# A nanobody against a DUF6881 domain from Ponticaulis sp.

The starting design was a nanobody set against a DUF6881 domain-containing protein from Ponticaulis sp. All structures and binding outcomes here were computed, not measured.

Target sequence: MADYLAVSWRHDFEEEPDLIYYEVQEDSSVTRMVEHFKDGALVRDNLELATAREDSETPLTCLCGGQFPAADKIDQVMKPPQFDVKPIAPRRFEGLFRAARNKD

Starting nanobody: QVQLVESGGGSVQAGGSLRLSCAASGYKASRLNMGWFRQAPGKEREGVAALRRSTLRAYYADSVKGRFTVSLDNAKNTVYLQMNSLKPEDTALYYCAAMNYVIPSNLDEAVYDYWGQGTQVTVSA

The predicted pose of the binder on its target:
Amino acid sequence: MADYLAVSWRHDFEEEPDLIYYEVQEDSSVTRMVEHFKDGALVRDNLELATAREDSETPLTCLCGGQFPAADKIDQVMKPPQFDVKPIAPRRFEGLFRAARNKD
Amino acid sequence: QVQLVESGGGSVQAGGSLRLSCAASGYKASRLNMGWFRQAPGKEREGVAALRRSTLRAYYADSVKGRFTVSLDNAKNTVYLQMNSLKPEDTALYYCAAMNYVIPSNLDEAVYDYWGQGTQVTVSA
């Protein structure tokens, strides 16, 4: 069973997301992601697309395939108040993922 | 089983330039966010620059902003650190590092799982 997390990220960069959503498996692997940008854009990625890109000559940019920090390490790795990590409902993640455009 | 191999270190006069390279290899190496760290004699290791693969945006310590530039050759899975306007206080052993976490880029060494052997940079007054 996967966990669904929303990460708020406080920063002044215009081209970086201010909210990142993760689908995290029991082994801590990230299989899907959605980034929310300050202009309102939603950009998604998933492990299947990331894996396919690795076999191509196109430069690879990958949001998925790595790990999300274990619950007992979150504050060390994603330090408040710059980061705030909260659970979200699976259906909310699905809605965001469907609305998002594919990572180029 | 990720290996990181730094190169390009050396000695240079103040105001000079050097370009460091870090070649990454091994399982999933092409997915890892990478960064540069340095340790001067008698000091704690500190973050210098980090690269977020998803956006290709680089993040810099205040002490190097405007002088250092990180870039990626994705085909070679190699990260570069272009170091310009070097100062004696930039003298350090420079490390390449990679993290297994899919989180925003970070200058905190605690989030990095893989480390190279380091390459020495010495800047003369």
């Amino acid at each position: 069973m996967a966990d669904y997390l929303a990460v708020s990220w406080r920063h002044d960069f215009e081209e970086e997301p201010d909210l990142i959503y993760y689908e995290v498996q029991e082994d801590s692997s990230v299989t899907r992601m959605v980034e929310h940008f300050k202009d309102g854009a939603l950009v998604r990625d998933n492990l299947e697309l990331a894996t396919a890109r690795e076999d191509s000559e196109t430069p690879l940019t990958c949001l998925c395939g790595g790990q999300f920090p274990a619950a007992d390490k979150i504050d060390q790795v994603m330090k408040p108040p710059q980061f705030d990590v909260k659970p979200i409902a699976p259906r909310r993640f699905e809605g965001l993922f469907r609305a998002a455009r594919n990572k180029d | 089983q990720v290996q990181l191999v730094e190169s390009g270190g050396g000695s240079v006069q103040a105001g000079g330039s050097l370009r460091l390279s870090c070649a990454a290899s091994g399982y999933k190496a092409s997915r890892l966010n990478m960064g540069w760290f340095r340790q001067a004699p008698g000091k704690e290791r500190e973050g210098v620059a980090a690269l977020r693969r998803s956006t290709l945006r680089a993040y810099y310590a205040d002490s190097v902003k405007g002088r250092f530039t990180v870039s990626l050759d994705n085909a070679k899975n190699t990260v570069y650190l272009q170091m310009n306007s070097l100062k004696p206080e930039d003298t350090a052993l420079y490390y390449c590092a990679a993290m297994n976490y899919v989180i925003p880029s970070n200058l905190d060494e605690a989030v990095y799982d893989y480390w190279g052997q380091g390459t020495q940079v010495t800047v003369s007054a």

Numbering runs sequentially along each chain, without an antibody scheme. Substitutions always refer to the binder, and target residues are labelled as such.

CDR3 lay across a largely hydrophobic surface, with binder V102 against target V30 and M33, I103 against target P69 and M78, and P104 against target W9, I20 and F83. CDR2 faced the acidic target residues E15, E16 and E35, while CDR1 reached target E54.

## The middle of CDR3

Step 1 tried R31K/Y101S/V102I, which made the binder stick less tightly in the prediction. Binder K31 lacked the arginine's salt bridge to target E54, and S101 traded the tyrosine's packing on target Q67, F68 and P69 for a hydrogen bond to the target C62 backbone. Backbone bonding from binder positions 100 and 102 to target Q67 also vanished. Any of these losses could have mattered.

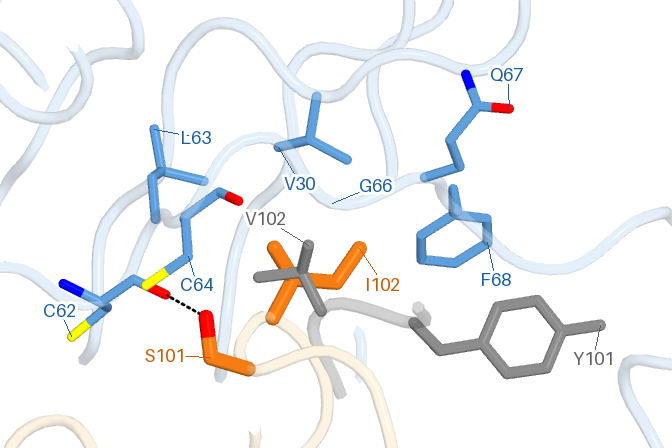
V102I and Y101S near target V30, C62, Q67 and F68, with old side chains gray, new ones orange and target residues blue. Only one of the repeated predictions is pictured each time, with dashes for its possible hydrogen bonds; the description keeps to bonds found in a majority of the models.

Where N100S/V102F was made in step 2, predicted affinity slipped. Both positions kept their backbone bonds, but binder F102 left target V30 and M33 and lay along target C62 to G66. The ring may have been too large for the valine's seat.

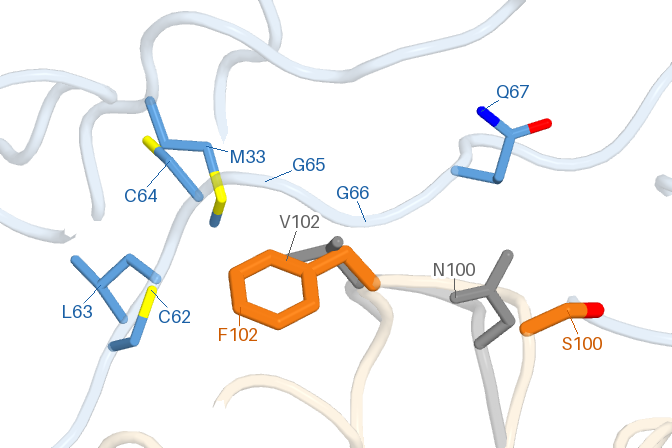
V102F and N100S beside target M33, C62, L63 and Q67.

In step 3, the V102K/P104W variant's predicted engagement faded sharply. No reliable pose emerged, so there were no new contacts to read. A charge and a bulky ring had entered neighbouring hydrophobic sites, and either could have been disruptive.

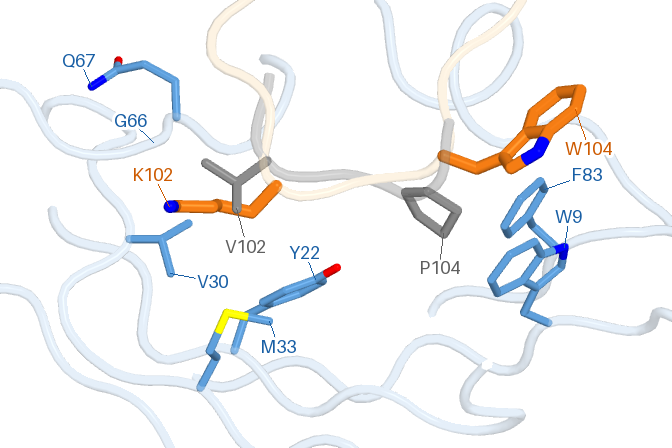
V102K and P104W with target W9, Y22, V30 and F83.

The modelled interaction of P104V, in step 4, lost strength against the starting design. Valine still touched target W9 and F83 but no longer I20, and binder N106 lost its bond to the target V77 backbone. Proline restricts its own backbone, so it probably shaped the loop as well as filling the pocket.

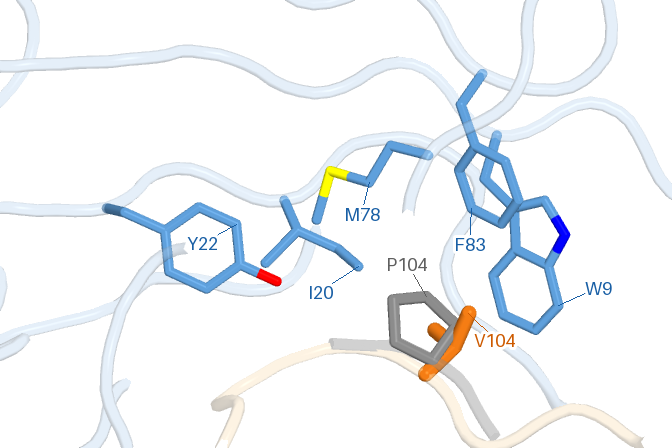
P104V among target W9, I20 and F83.

## The rim and the hydrophobic patch

Step 5 made V111A, which was predicted to tighten binding. Alanine packed on target V77 just as valine had. A smaller side chain may have sat more easily there, but the contacts did not explain the gain. This design became the current lead.

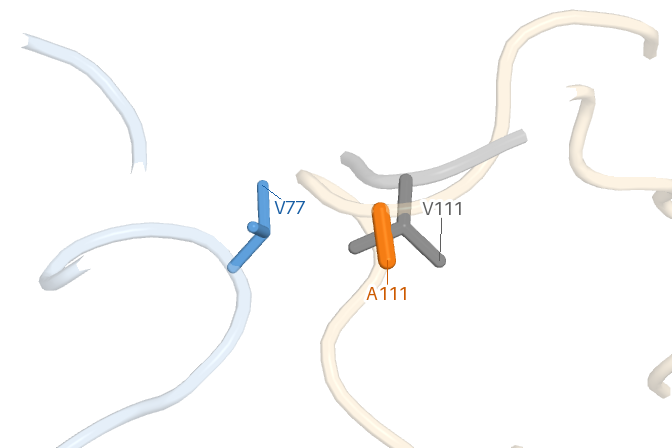
V111A next to target V77.

With R31I/R57T/Y101A in step 6, computed affinity fell below the current lead's. Removing the arginines cost the salt bridges to target E54 and E15, although binder T57 hydrogen-bonded to target E16. Binder A101 only grazed target C62, abandoning the surface the tyrosine had covered. Charge pairing and aromatic packing went together, so their costs could not be separated.

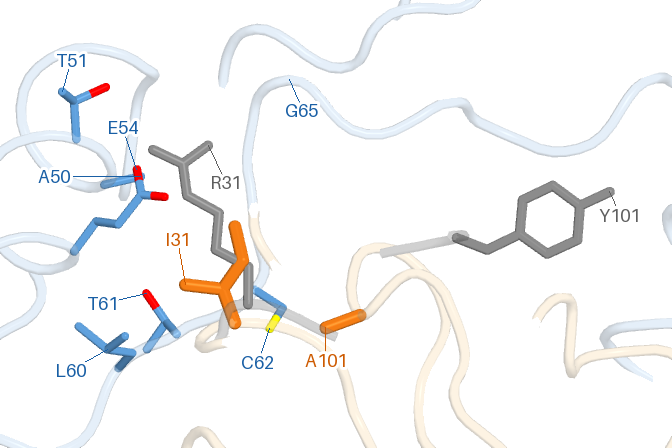
R31I and Y101A near target E54, L60 and C62.

In step 7, engagement by the S30V/R31K/P104H variant likely weakened, according to the model. Binder V30 made no lasting contact, and K31 kept the salt bridge to target E54. Binder H104 hydrogen-bonded to target Y22 and E35 but left F83, while binder R52 lost its own bridge to target E35. The new polar bonds may have displaced more useful contacts.

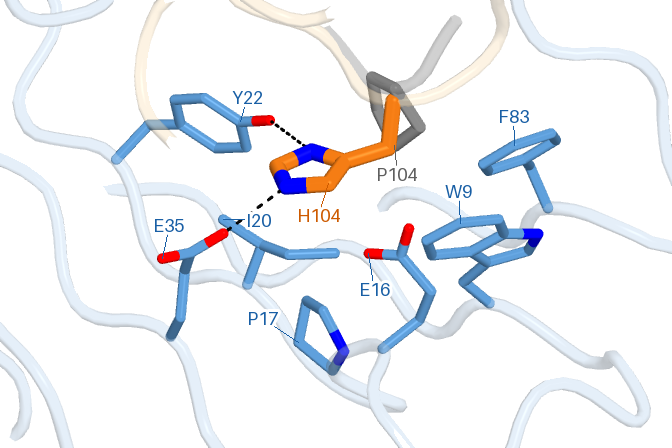
P104H among target W9, I20, Y22, E35 and F83.

Step 8, K28P/I103F, lost a great deal of predicted strength against the current lead. Binder position 28 went from faint contact to none that persisted. Binder F103 still reached target P69, V77 and M78, but both it and binder Y101 lacked the earlier packing on target F68. The ring may have fitted poorly, or proline may have distorted CDR1.

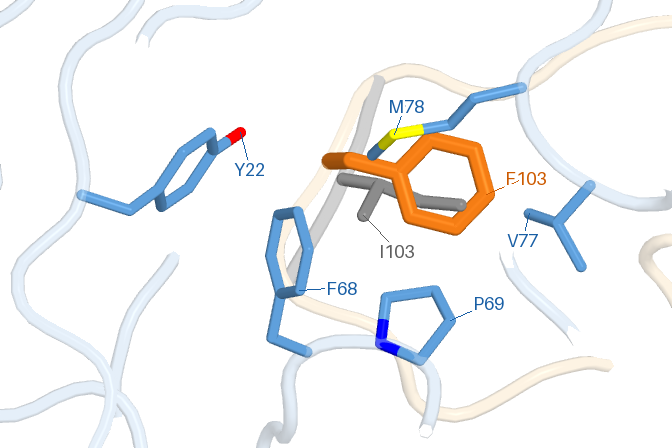
I103F beside target F68, P69, V77 and M78.

## CDR2 and the neighbouring CDR3 contacts

Step 9 introduced R57Y/P104T and left the binder much less tightly bound in the prediction. Binder Y57 packed along target F13, E15 and E16 but could not replace the salt bridge to E15. Binder T104 kept only target F83, giving up W9 and I20, a plausible cost of putting a small polar group in a greasy pocket.

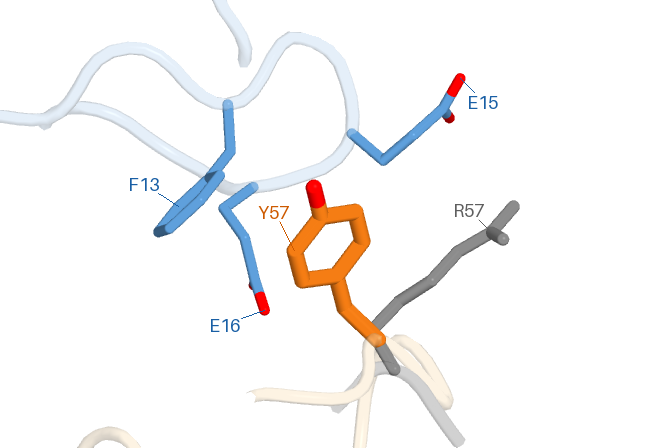
R57Y against target F13, E15 and E16.

Where T55Y/Y101N was made in step 10, modelled affinity dropped steeply. Binder Y55 turned to target K103, forfeiting the threonine's hydrogen bond to target E16. Binder N101 retained target Q67 but not F68 or P69, consistent with an amide covering less nonpolar surface than a ring.

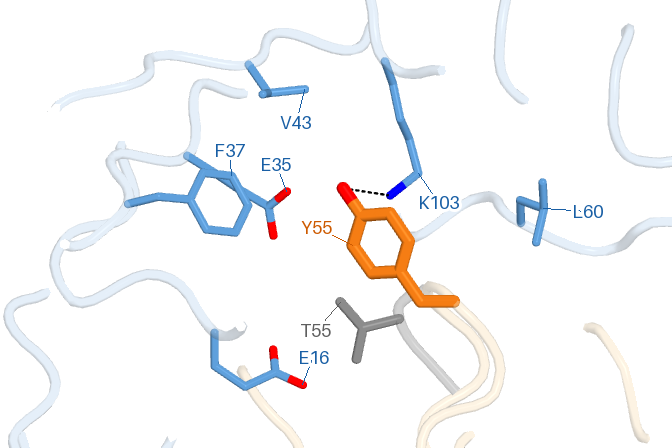
T55Y with target E16, E35 and K103.

The S30F/Y59D/P104L variant of step 11 was expected to engage far more weakly. Binder L104 kept the proline's partners, and F30 packed on target E54. Binder D59, however, scarcely reached target F13, and binder R57 lost its bridge to target E15. An added negative charge near this acidic loop may have hurt, as may the loss of proline's rigidity.

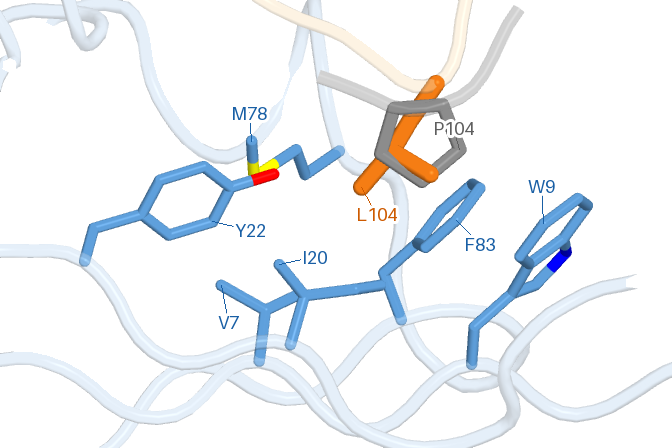
P104L among target W9, I20 and F83.

## Around target E54 and the Q67 to K79 stretch

In step 12, R31I alone roughly kept the current lead's predicted strength. Isoleucine gave up the salt bridge but packed on target E54, C62 and G65. That bridge therefore seemed replaceable, pointing to R57T or Y101A as the trouble in step 6. The lead kept its arginine.

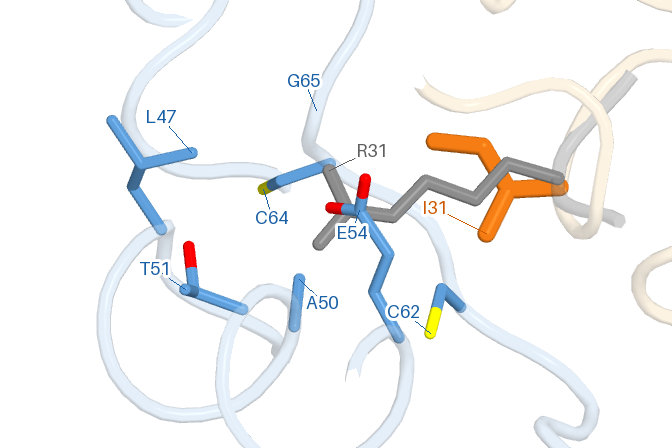
R31I beside target E54, C62 and G65.

Step 13, S54Y/I103L, left the binder sticking about as before in the model. Binder Y54 added a hydrogen bond to target E54 and packing on target T61 to L63, while binder T55 lost target E16. Binder L103 kept target F68, P69 and M78, exchanging V77 for I74. Gains and losses apparently balanced, and neither substitution was kept.

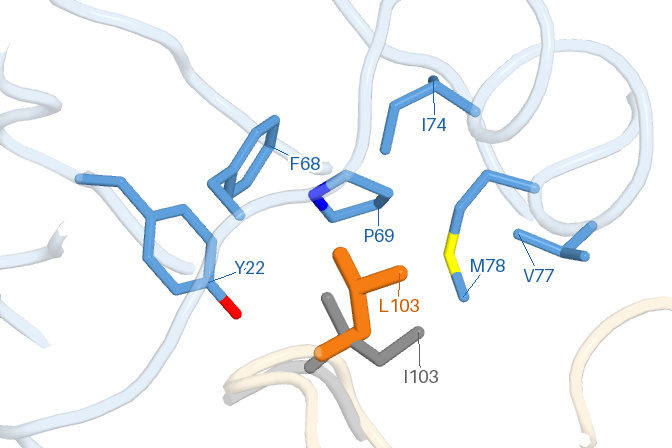
I103L among target F68, P69, I74, V77 and M78.

With N100K/D108N in step 14, predicted affinity climbed. Binder K100 kept the backbone bond to target Q67 and added further hydrogen bonding and packing there. Binder N108 gave up the salt bridge to target K79 but bonded to the backbone of target Q76 and V77; unlike aspartate, its amide can donate hydrogen bonds. Binder N106 lost its bond to target V77, while binder K28 gained a bridge to target E54. The pair shared the credit and entered the current lead.

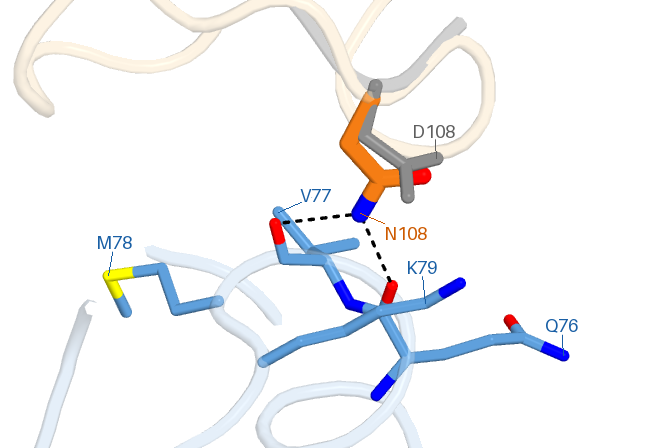
D108N alongside target Q76, V77 and K79.

In step 15, the R31I/Y101A variant's computed engagement faded. Binder I31 exchanged target E54 for C62, and A101 kept only target P69, where tyrosine had also covered Q67, F68 and V77. Binder K100 lost its added grip on target Q67. Since R31I had been neutral on the previous lead, the missing tyrosine was the likelier cause.

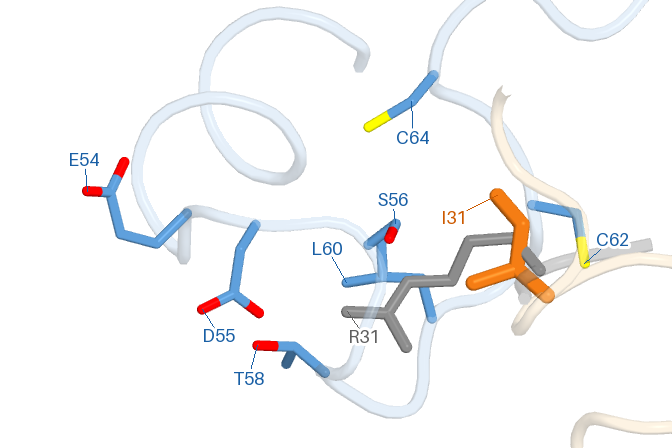
R31I near target E54, L60 and C62.

The modelled interaction of K28R/T55S/S105A, in step 16, gained strength over the current lead. Binder R28 kept the salt bridge to target E54, and S55 kept the hydrogen bond to target E16, each with less packing. Position 105 had no stable contact before or after. The contacts offered no clear explanation, and all three substitutions were carried forward.

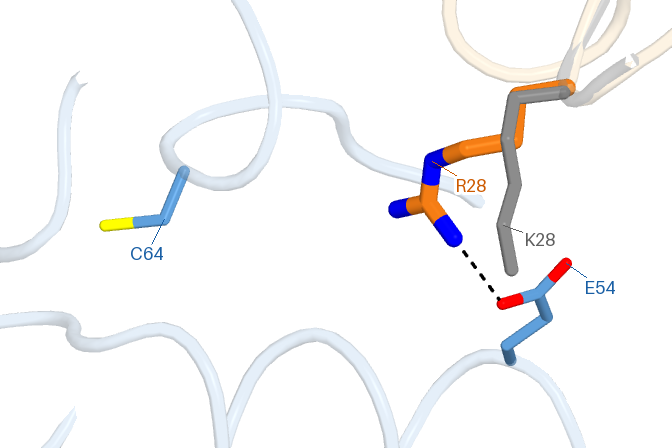
K28R beside target E54 and C64.

## The resulting complex

The best design carried K28R/T55S/N100K/S105A/D108N/V111A. It was predicted to bind far better than the starting nanobody, with a confidently modelled interface.

Final nanobody: QVQLVESGGGSVQAGGSLRLSCAASGYRASRLNMGWFRQAPGKEREGVAALRRSSLRAYYADSVKGRFTVSLDNAKNTVYLQMNSLKPEDTALYYCAAMKYVIPANLNEAAYDYWGQGTQVTVSA

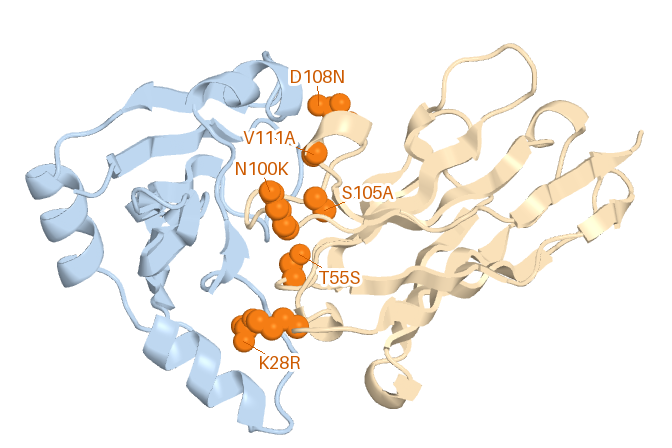
The whole final complex, with the target pale blue, the binder pale orange and side chains that differ from the start as orange spheres.

## What the target wants

The predictions favored an intact CDR3 core. That meant binder Y101 spread over target Q67 to P69, a compact V102 with backbone bonds to target Y22 and Q67, an aliphatic I103 (or possibly leucine) by target F68 and M78, and P104 against target W9, I20 and F83. Every variant that replaced Y101, V102 or P104 fared worse, though only P104V was tested alone.

Around that core, the predictions favored basic and hydrogen-bonding side chains facing the target's acidic residues: binder R28 toward target E54, and binder R52, S55, R57 and Y59 around target E16. Binder K100 with N108 suited target Q67 and the backbone near target V77, alanine was preferred at binder position 111, and position 31 accepted arginine or isoleucine.

The changes to avoid, on the same predictions and mostly from combined substitutions, were bulk or charge at binder position 102, an aromatic ring at 103, small or polar replacements at 101, loss of the proline at 104, and an acidic residue facing the target's F13 to E16 loop.